Biochemist: The target is 50S ribosomal protein L29 from Aquificaceae, possibly just one domain of it: MIDKSELGEEVLREIAGVGGSYGVKIELCLQELERLRRAIAYLRSRILRSRKFPAFSIRLCVRLRKRFYQVRERAREQRRYLIIYREALGLVKHTEVFEIYNIESYDPV

The starting binder is this nanobody: QLQLVESGGGLVQAGGSMRLSCAASRNVDRPFIGWHRQAPGKQRELVAKIVDSSTNYADSVKGRFTISRDNTKNTVYLQMNSLKVEDTAVYYCAAVLSDDENPYWGQGTQVTVSS

Modelled complex:
């Protein structure tokens, strides 16, 4: 528990800013996941419609899927850090964190 | 390293049915899979493909051929119905895996349709 009389307003702002930093990192990851999802969906559609087995487009799609999973795991890592930070401040319920940062809803199709 | 083994080919009368199998040597997640065929003196052509859960077919086989996948057996099938003499060819499966960018080809299986 943080004693407000022992911490200056400036220190409290720094603590809140650390939590905001994790949120920004999560949001940046989610934005990249959405861009990757769109690119993957586009490539899948092209591969499906092709008369041939387009090796280059398929390889790029595989690489983008790998990147998607890497970014999603990074987002989960930042969400875990946000939860640890919140618990250090005495917050024990994290329902809103999972609702706001619903990383599991992102799938590379 | 992945190995693909086709099976199920042989001789069949026109109008008949045949099921080809393509067994993968290891489990694969979200592969891009295609069946191709090559008739004597002709270029190899794609006849059916799976992209994740979506399928597409060459016009010459639509409504007659069905591509499917059994993930529990690491096997892809090509069900061929209403076979025509023109379907006579060596059939090959090809795959690109989610964890390997290199394409893999099977050795081929002969399908012969007699009138």
């Amino acid at each position: 528990m943080i004693d407000k009389s022992e911490l200056g307003e400036e220190v409290l702002r720094e603590i809140a800013g650390v939590g905001g930093s994790y949120g920004v990192k999560i949001e940046l990851c989610l934005q990249e996941l959405e861009r990757l999802r769109r690119a993957i969906a586009y490539l899948r559609s092209r591969i499906l419609r092709s008369r041939k087995f387009p090796a280059f487009s398929i390889r790029l799609c595989v690489r983008l899927r790998k990147r998607f999973y890497q970014v999603r795991e990074r987002a989960r890592e930042q969400r875990r850090y946000l939860i640890i930070y919140r618990e250090a401040l005495g917050l024990v319920k994290h329902t809103e964190v999972f609702e706001i940062y619903n990383i599991e809803s992102y799938d590379p199709v | 390293q992945l190995q693909l083994v086709e099976s199920g080919g042989g001789l069949v009368q026109a109008g008949g049915s045949m099921r080809l199998s393509c067994a993968a040597s290891r489990n694969v997640d979200r592969p891009f899979i295609g069946w191709h065929r090559q008739a004597p003196g002709k270029q190899r052509e794609l006849v059916a493909k799976i992209v994740d859960s979506s399928t597409n077919y060459a016009d010459s086989v639509k409504g007659r051929f069905t591509i499917s996948r059994d993930n529990t057996k690491n096997t892809v099938y090509l069900q061929m119905n209403s076979l025509k003499v023109e379907d006579t060819a060596v059939y090959y499966c090809a795959a690109v895996l989610s964890d390997d960018e290199n394409p893999y080809w099977g050795q081929g299986t002969q399908v012969t349709v007699s009138s």

Where do they meet?

Structural biologist: Mostly along the target's R44 to K66, where two helical stretches flank a loop. The site mixes hydrophobic side chains, including I47, L48, F53 and I58, with many arginines and lysines. All three nanobody CDRs and some framework residues reach it. Numbering is sequential along each chain, not by an antibody scheme. The structures and every shift in binding are computed, not measured.

Biochemist: With the start as our reference, what does V51→T do?

Structural biologist: It is predicted to strengthen binding, and becomes the reference. In CDR2, valine rests against the target's R44 and L48. Threonine is similar in size, but its hydroxyl hydrogen-bonds to that arginine, which may explain the gain. CDR1 also adjusts: D29 gains a salt bridge to target R65, while F32 leaves target F53 and I58.

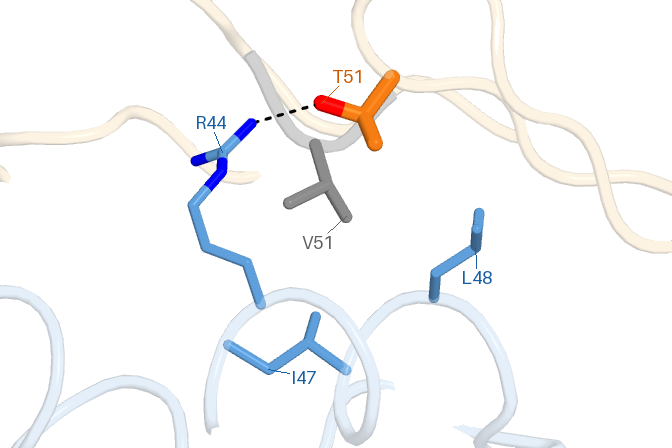
V51→T beside target R44, I47 and L48, with the old side chain gray, the new one orange and target residues blue. In every panel, a dashed line is a polar contact in that particular model; some don't hold up in repeat predictions, and the text doesn't count them.

Biochemist: And R30→F/I33→V/P103→F?

Structural biologist: This mutant ranks higher, and all three mutations carry forward. In CDR3, proline only grazes the target's F53, whereas phenylalanine lies against it and A55. In CDR1, F30 gives up the arginine's contacts, including a salt bridge to target D107, and V33 hardly reaches the target. The added aromatic packing is a plausible cause, but the whole pose shifts, and no single mutation can take the credit.

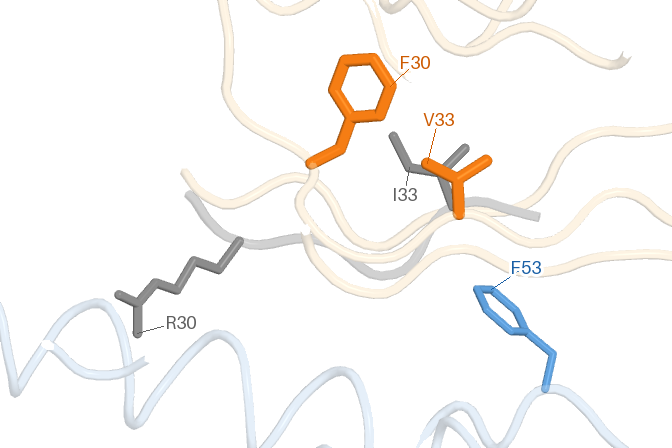
R30→F/I33→V near target F53, with the old binder laid onto the new pose.

Biochemist: What about K49→A/D52→Y/D99→S?

Structural biologist: It is much less likely to bind, by the model, which cannot place it reliably. In the reference, CDR2's K49 hydrogen-bonds to the backbone of target I47, L48, S50 and K52, and D52 pairs with target R65. Alanine and tyrosine lack the charged groups involved. CDR3's D99 bonds to target K66 through its backbone, which serine could also do, so I suspect the CDR2 changes more.

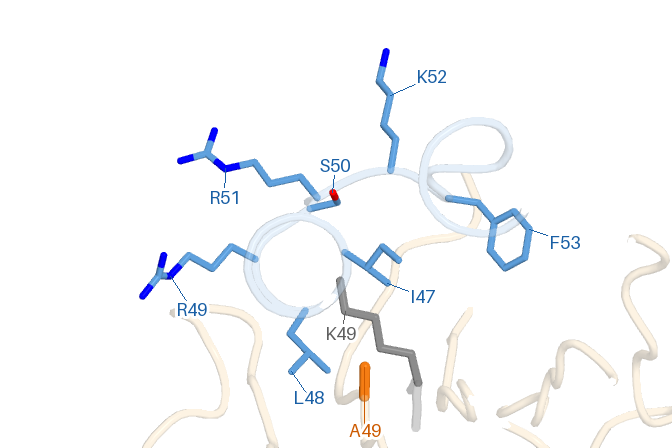
K49→A beside the target stretch from I47 to F53.

Biochemist: How does V33→L fare?

Structural biologist: It ranks far lower, with no dependable binding arrangement. The CDR1 valine only brushes target F53, so its contacts don't explain this.

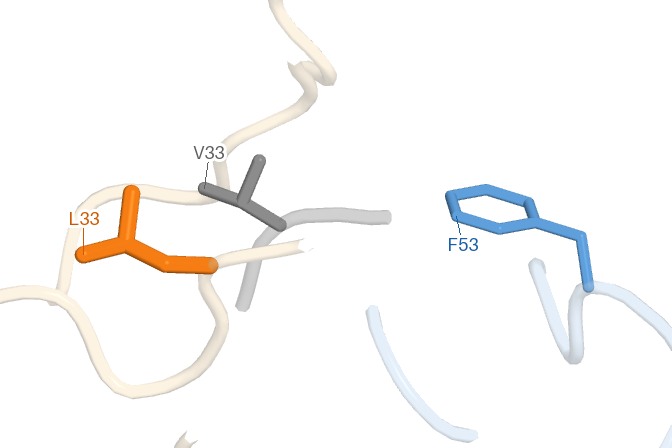
V33→L near target F53.

Biochemist: What happens with P31→E/K49→Q/T51→Y?

Structural biologist: The combination is computed to be strongly unfavorable, and its placement is uncertain. In the reference, the binder's P31 sits against target R65 and its T51 against target R44. Tyrosine may crowd the latter spot, and neutral glutamine may be a poor substitute for lysine among the target's backbone carbonyls, but these effects can't be separated.

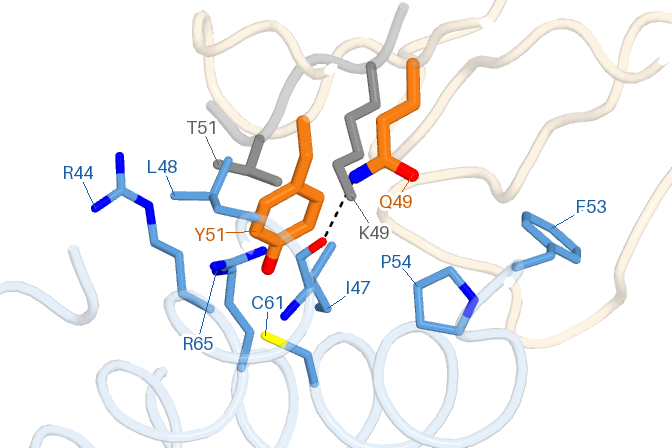
K49→Q/T51→Y with target residues including R44, I47, L48 and F53.

Biochemist: And K49→I alone?

Structural biologist: That is predicted to weaken binding severely, leaving no convincing complex. Here the lysine is tested in isolation. Isoleucine offers hydrocarbon for the target's L48 and F53, but its side chain cannot donate hydrogen bonds. I infer that the carbonyls where the target's helix runs into the loop favor an ammonium group on a long stalk.

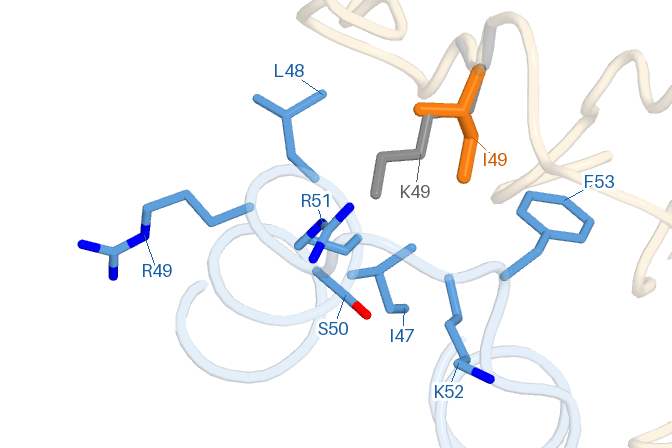
K49→I beside target I47 to F53, with the mutant laid onto the earlier design's pose.

Biochemist: What does A94→G/F103→M give?

Structural biologist: A much lower ranking. Both CDR3 residues contact target F53 in the reference. Glycine nearly loses that contact, while methionine still reaches target F53 and A55. Losing a methyl group and swapping a rigid ring for a flexible chain may loosen the fit, though either mutation could dominate.

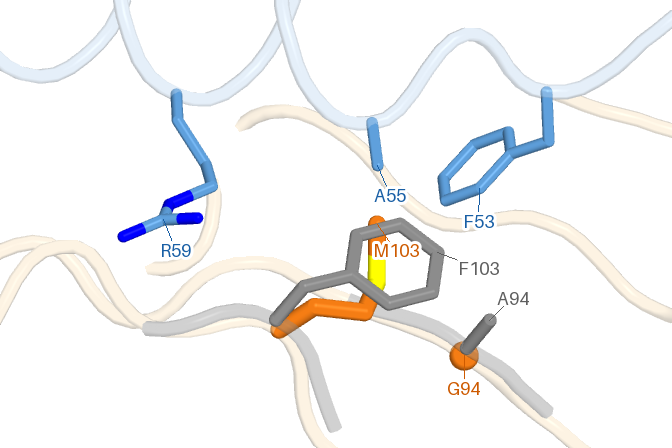
A94→G/F103→M with target F53, A55 and R59.

Biochemist: How about P31→L/T55→S/D99→L?

Structural biologist: It is predicted to diminish binding greatly. The binder's L31 keeps proline's contact with target R65, and position 55 stays at the fringe of target L48. Its L99 trades a backbone hydrogen bond to target K66 for packing along R65, K66 and Y69. Elsewhere, the binder's F32 loses target C61 and V62. Removing an acid near such a basic surface could be costly, but the contacts single out no cause.

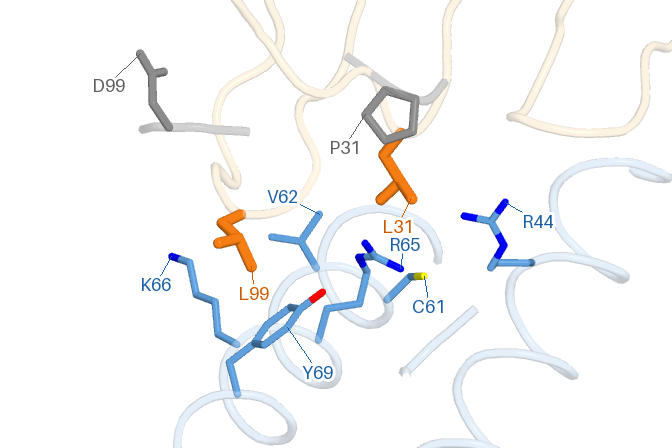
P31→L/D99→L near target R65, K66 and Y69, with the old binder laid onto the new pose.

Biochemist: And G34→L/S54→I/A94→W?

Structural biologist: By the model, this mutant is far less likely to bind, and no trustworthy pose emerges. The binder's G34 and A94 lie by target F53, and its S54 meets target L48. Every replacement is larger, so they may fill space those target side chains need.

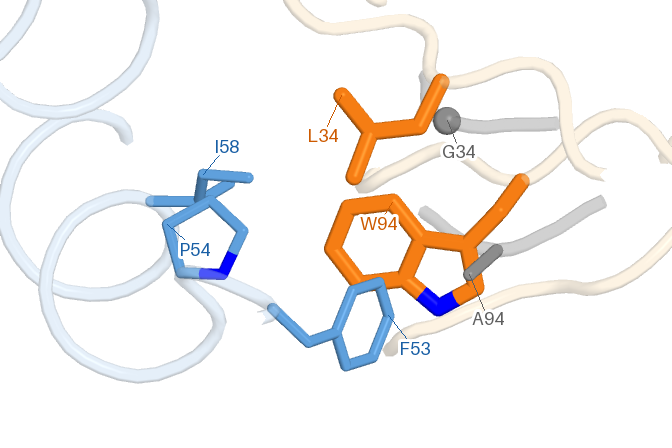
G34→L/A94→W with target F53, P54 and I58.

Biochemist: What does N56→F do?

Structural biologist: It is computed to be unfavorable. This CDR2 asparagine lies against target L48, whereas phenylalanine leans on target R51. The binder's D59 gains a salt bridge to that arginine, but its K49 loses the hydrogen bond to target L48's backbone. The new contacts apparently don't repay the disturbance around the leucine.

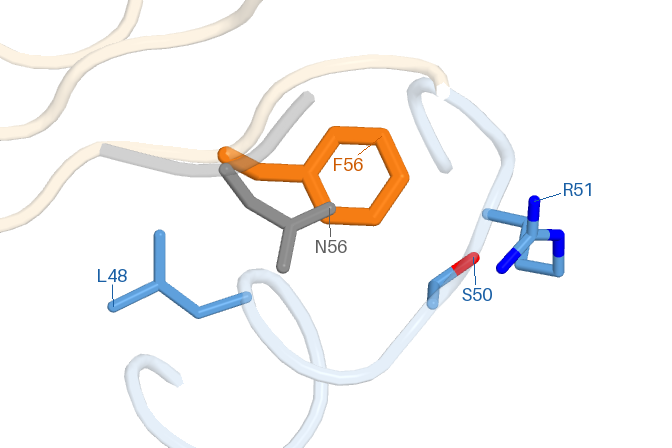
N56→F with target L48, S50 and R51.

Biochemist: And F103→V?

Structural biologist: It ranks far lower, and the model finds no reliable fit. A short, branched valine probably cannot cover target F53 and A55 as the ring does. That supports phenylalanine here, although the starting design manages to dock with proline.

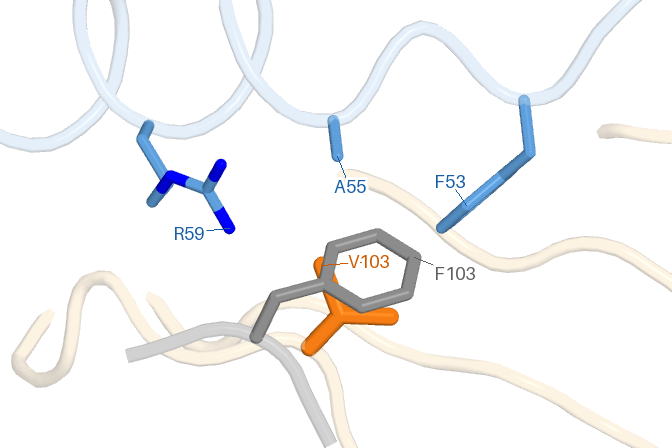
F103→V with target F53, A55 and R59.

Biochemist: What comes of T51→V/S54→A?

Structural biologist: The pair is predicted to boost binding, and becomes the reference. Threonine by now simply rests against target R44; the restored valine reaches target I47 and L48 too. Alanine keeps serine's contact with that leucine, and the binder's F32 and L46 pick up target F53. Shedding the hydroxyls plausibly suits this hydrophobic patch. Since threonine ranks above valine in the starting background, either that preference depends on context or alanine outweighs the reversal.

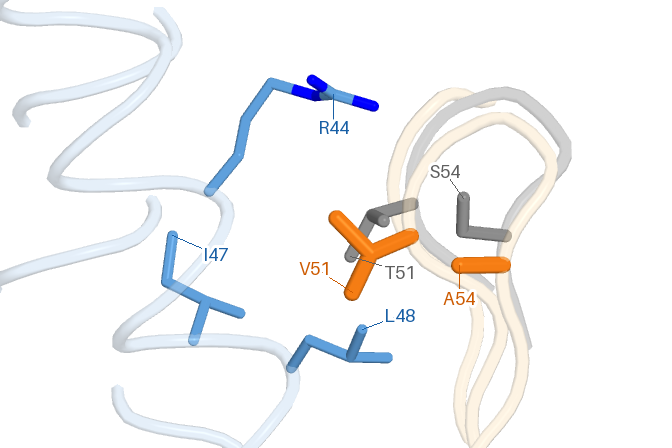
T51→V/S54→A with target R44, I47 and L48.

Biochemist: How does D52→S/L97→K/E101→A compare?

Structural biologist: It is computed to be highly unfavorable. The binder's D52 forms salt bridges with target R44 and R65, and CDR3's E101 with target R63. Serine instead hydrogen-bonds to the backbone of target V109, and alanine retains only packing against target R59. Position 97 just skims target V62 either way. Removing acids while adding a lysine probably makes a poor match for this positive surface.

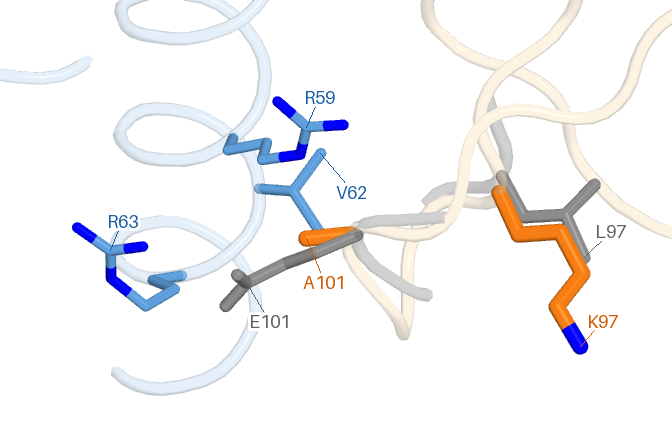
L97→K/E101→A with target R59, V62 and R63.

Biochemist: What about P31→Q?

Structural biologist: It ranks lower. Glutamine hydrogen-bonds to target R65, which the CDR1 proline scarcely reaches. However, the binder's F32 loses that arginine, and its E101 loses packing against target R59 and V62. The new bond may come at the expense of the surrounding fit.

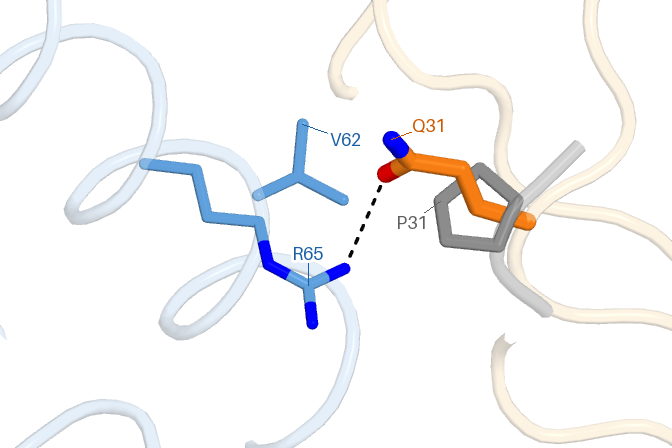
P31→Q with target V62 and R65.

Biochemist: And D52→G?

Structural biologist: It is predicted to weaken binding sharply. Glycine keeps only a glancing contact with target R44. The salt bridges to target R44 and R65 disappear, along with packing against V109, and the binder's F32 again loses target R65. The aspartate may both attract those arginines and hold them in position.

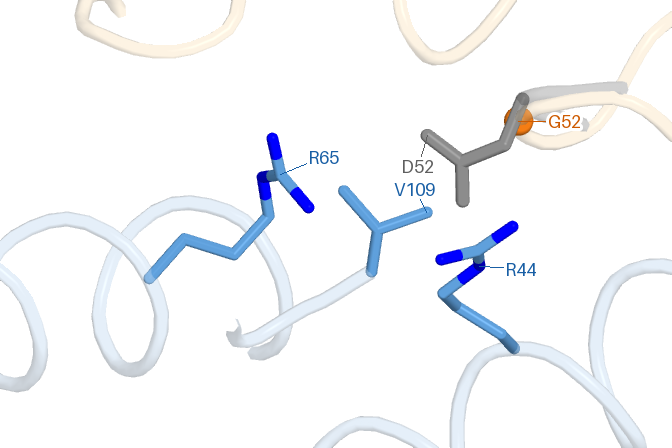
D52→G with target R44, R65 and V109.

Biochemist: What happens with V33→F?

Structural biologist: The ranking is essentially unchanged, so the reference keeps valine. Either side chain makes only marginal contact with target F53. With phenylalanine tolerated, bulk alone cannot explain leucine's poor showing in the earlier reference.

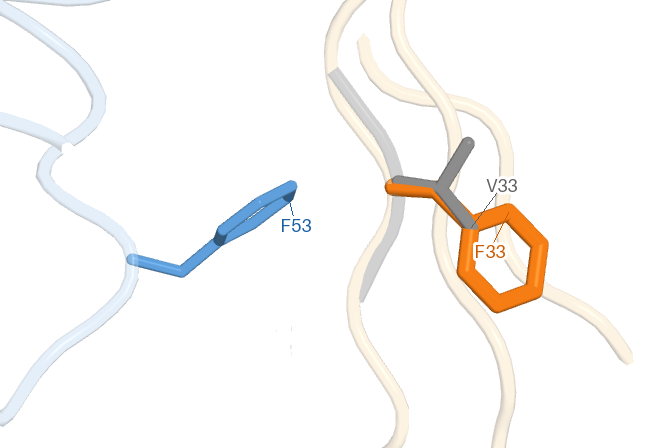
V33→F near target F53.

Biochemist: And D52→T?

Structural biologist: This mutant is less likely to bind, by the model, though the drop is smaller than with glycine. Threonine still lies against target R44 and hydrogen-bonds to it, but forms no salt bridges. A neutral polar group seems to recover only part of what the carboxylate provides.

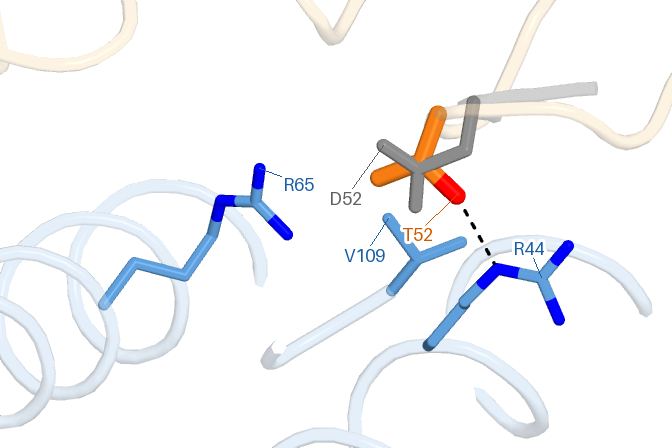
D52→T with target R44, R65 and V109.

Biochemist: Which design ranks highest overall?

Structural biologist: The one carrying R30→F/I33→V/S54→A/P103→F, with position 51 back at valine. It ranks far above the start, and its interface is predicted with confidence: QLQLVESGGGLVQAGGSMRLSCAASRNVDFPFVGWHRQAPGKQRELVAKIVDSATNYADSVKGRFTISRDNTKNTVYLQMNSLKVEDTAVYYCAAVLSDDENFYWGQGTQVTVSS

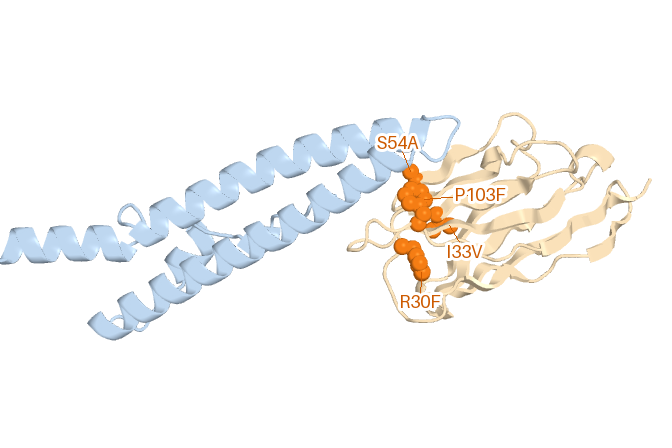
The final complex, with the target pale blue, the binder pale orange and side chains that differ from the start as orange spheres.

Biochemist: So what does this target want from a binder?

Structural biologist: The predictions favor well-placed charges around a close hydrophobic fit. In CDR2, they favor lysine at 49 for the target's backbone carbonyls and aspartate at 52 for target R44 and R65. The binder's E101 pairs with target R63, though its contribution is never isolated.

For the target's F53, they favor a ring at binder position 103, probably with small residues at 34 and 94. The binder's F32 spans the neighboring hydrophobic surface but is never varied. Around target I47 and L48, the best design uses compact, nonpolar V51 and A54, along with N56.

They disfavor stripping the charge from binder position 49 or 52, putting valine at 103, phenylalanine at 56, glutamine at 31 or leucine at 33, and enlarging several small interface residues together. A new contact is no promise of better predicted binding when it displaces existing ones.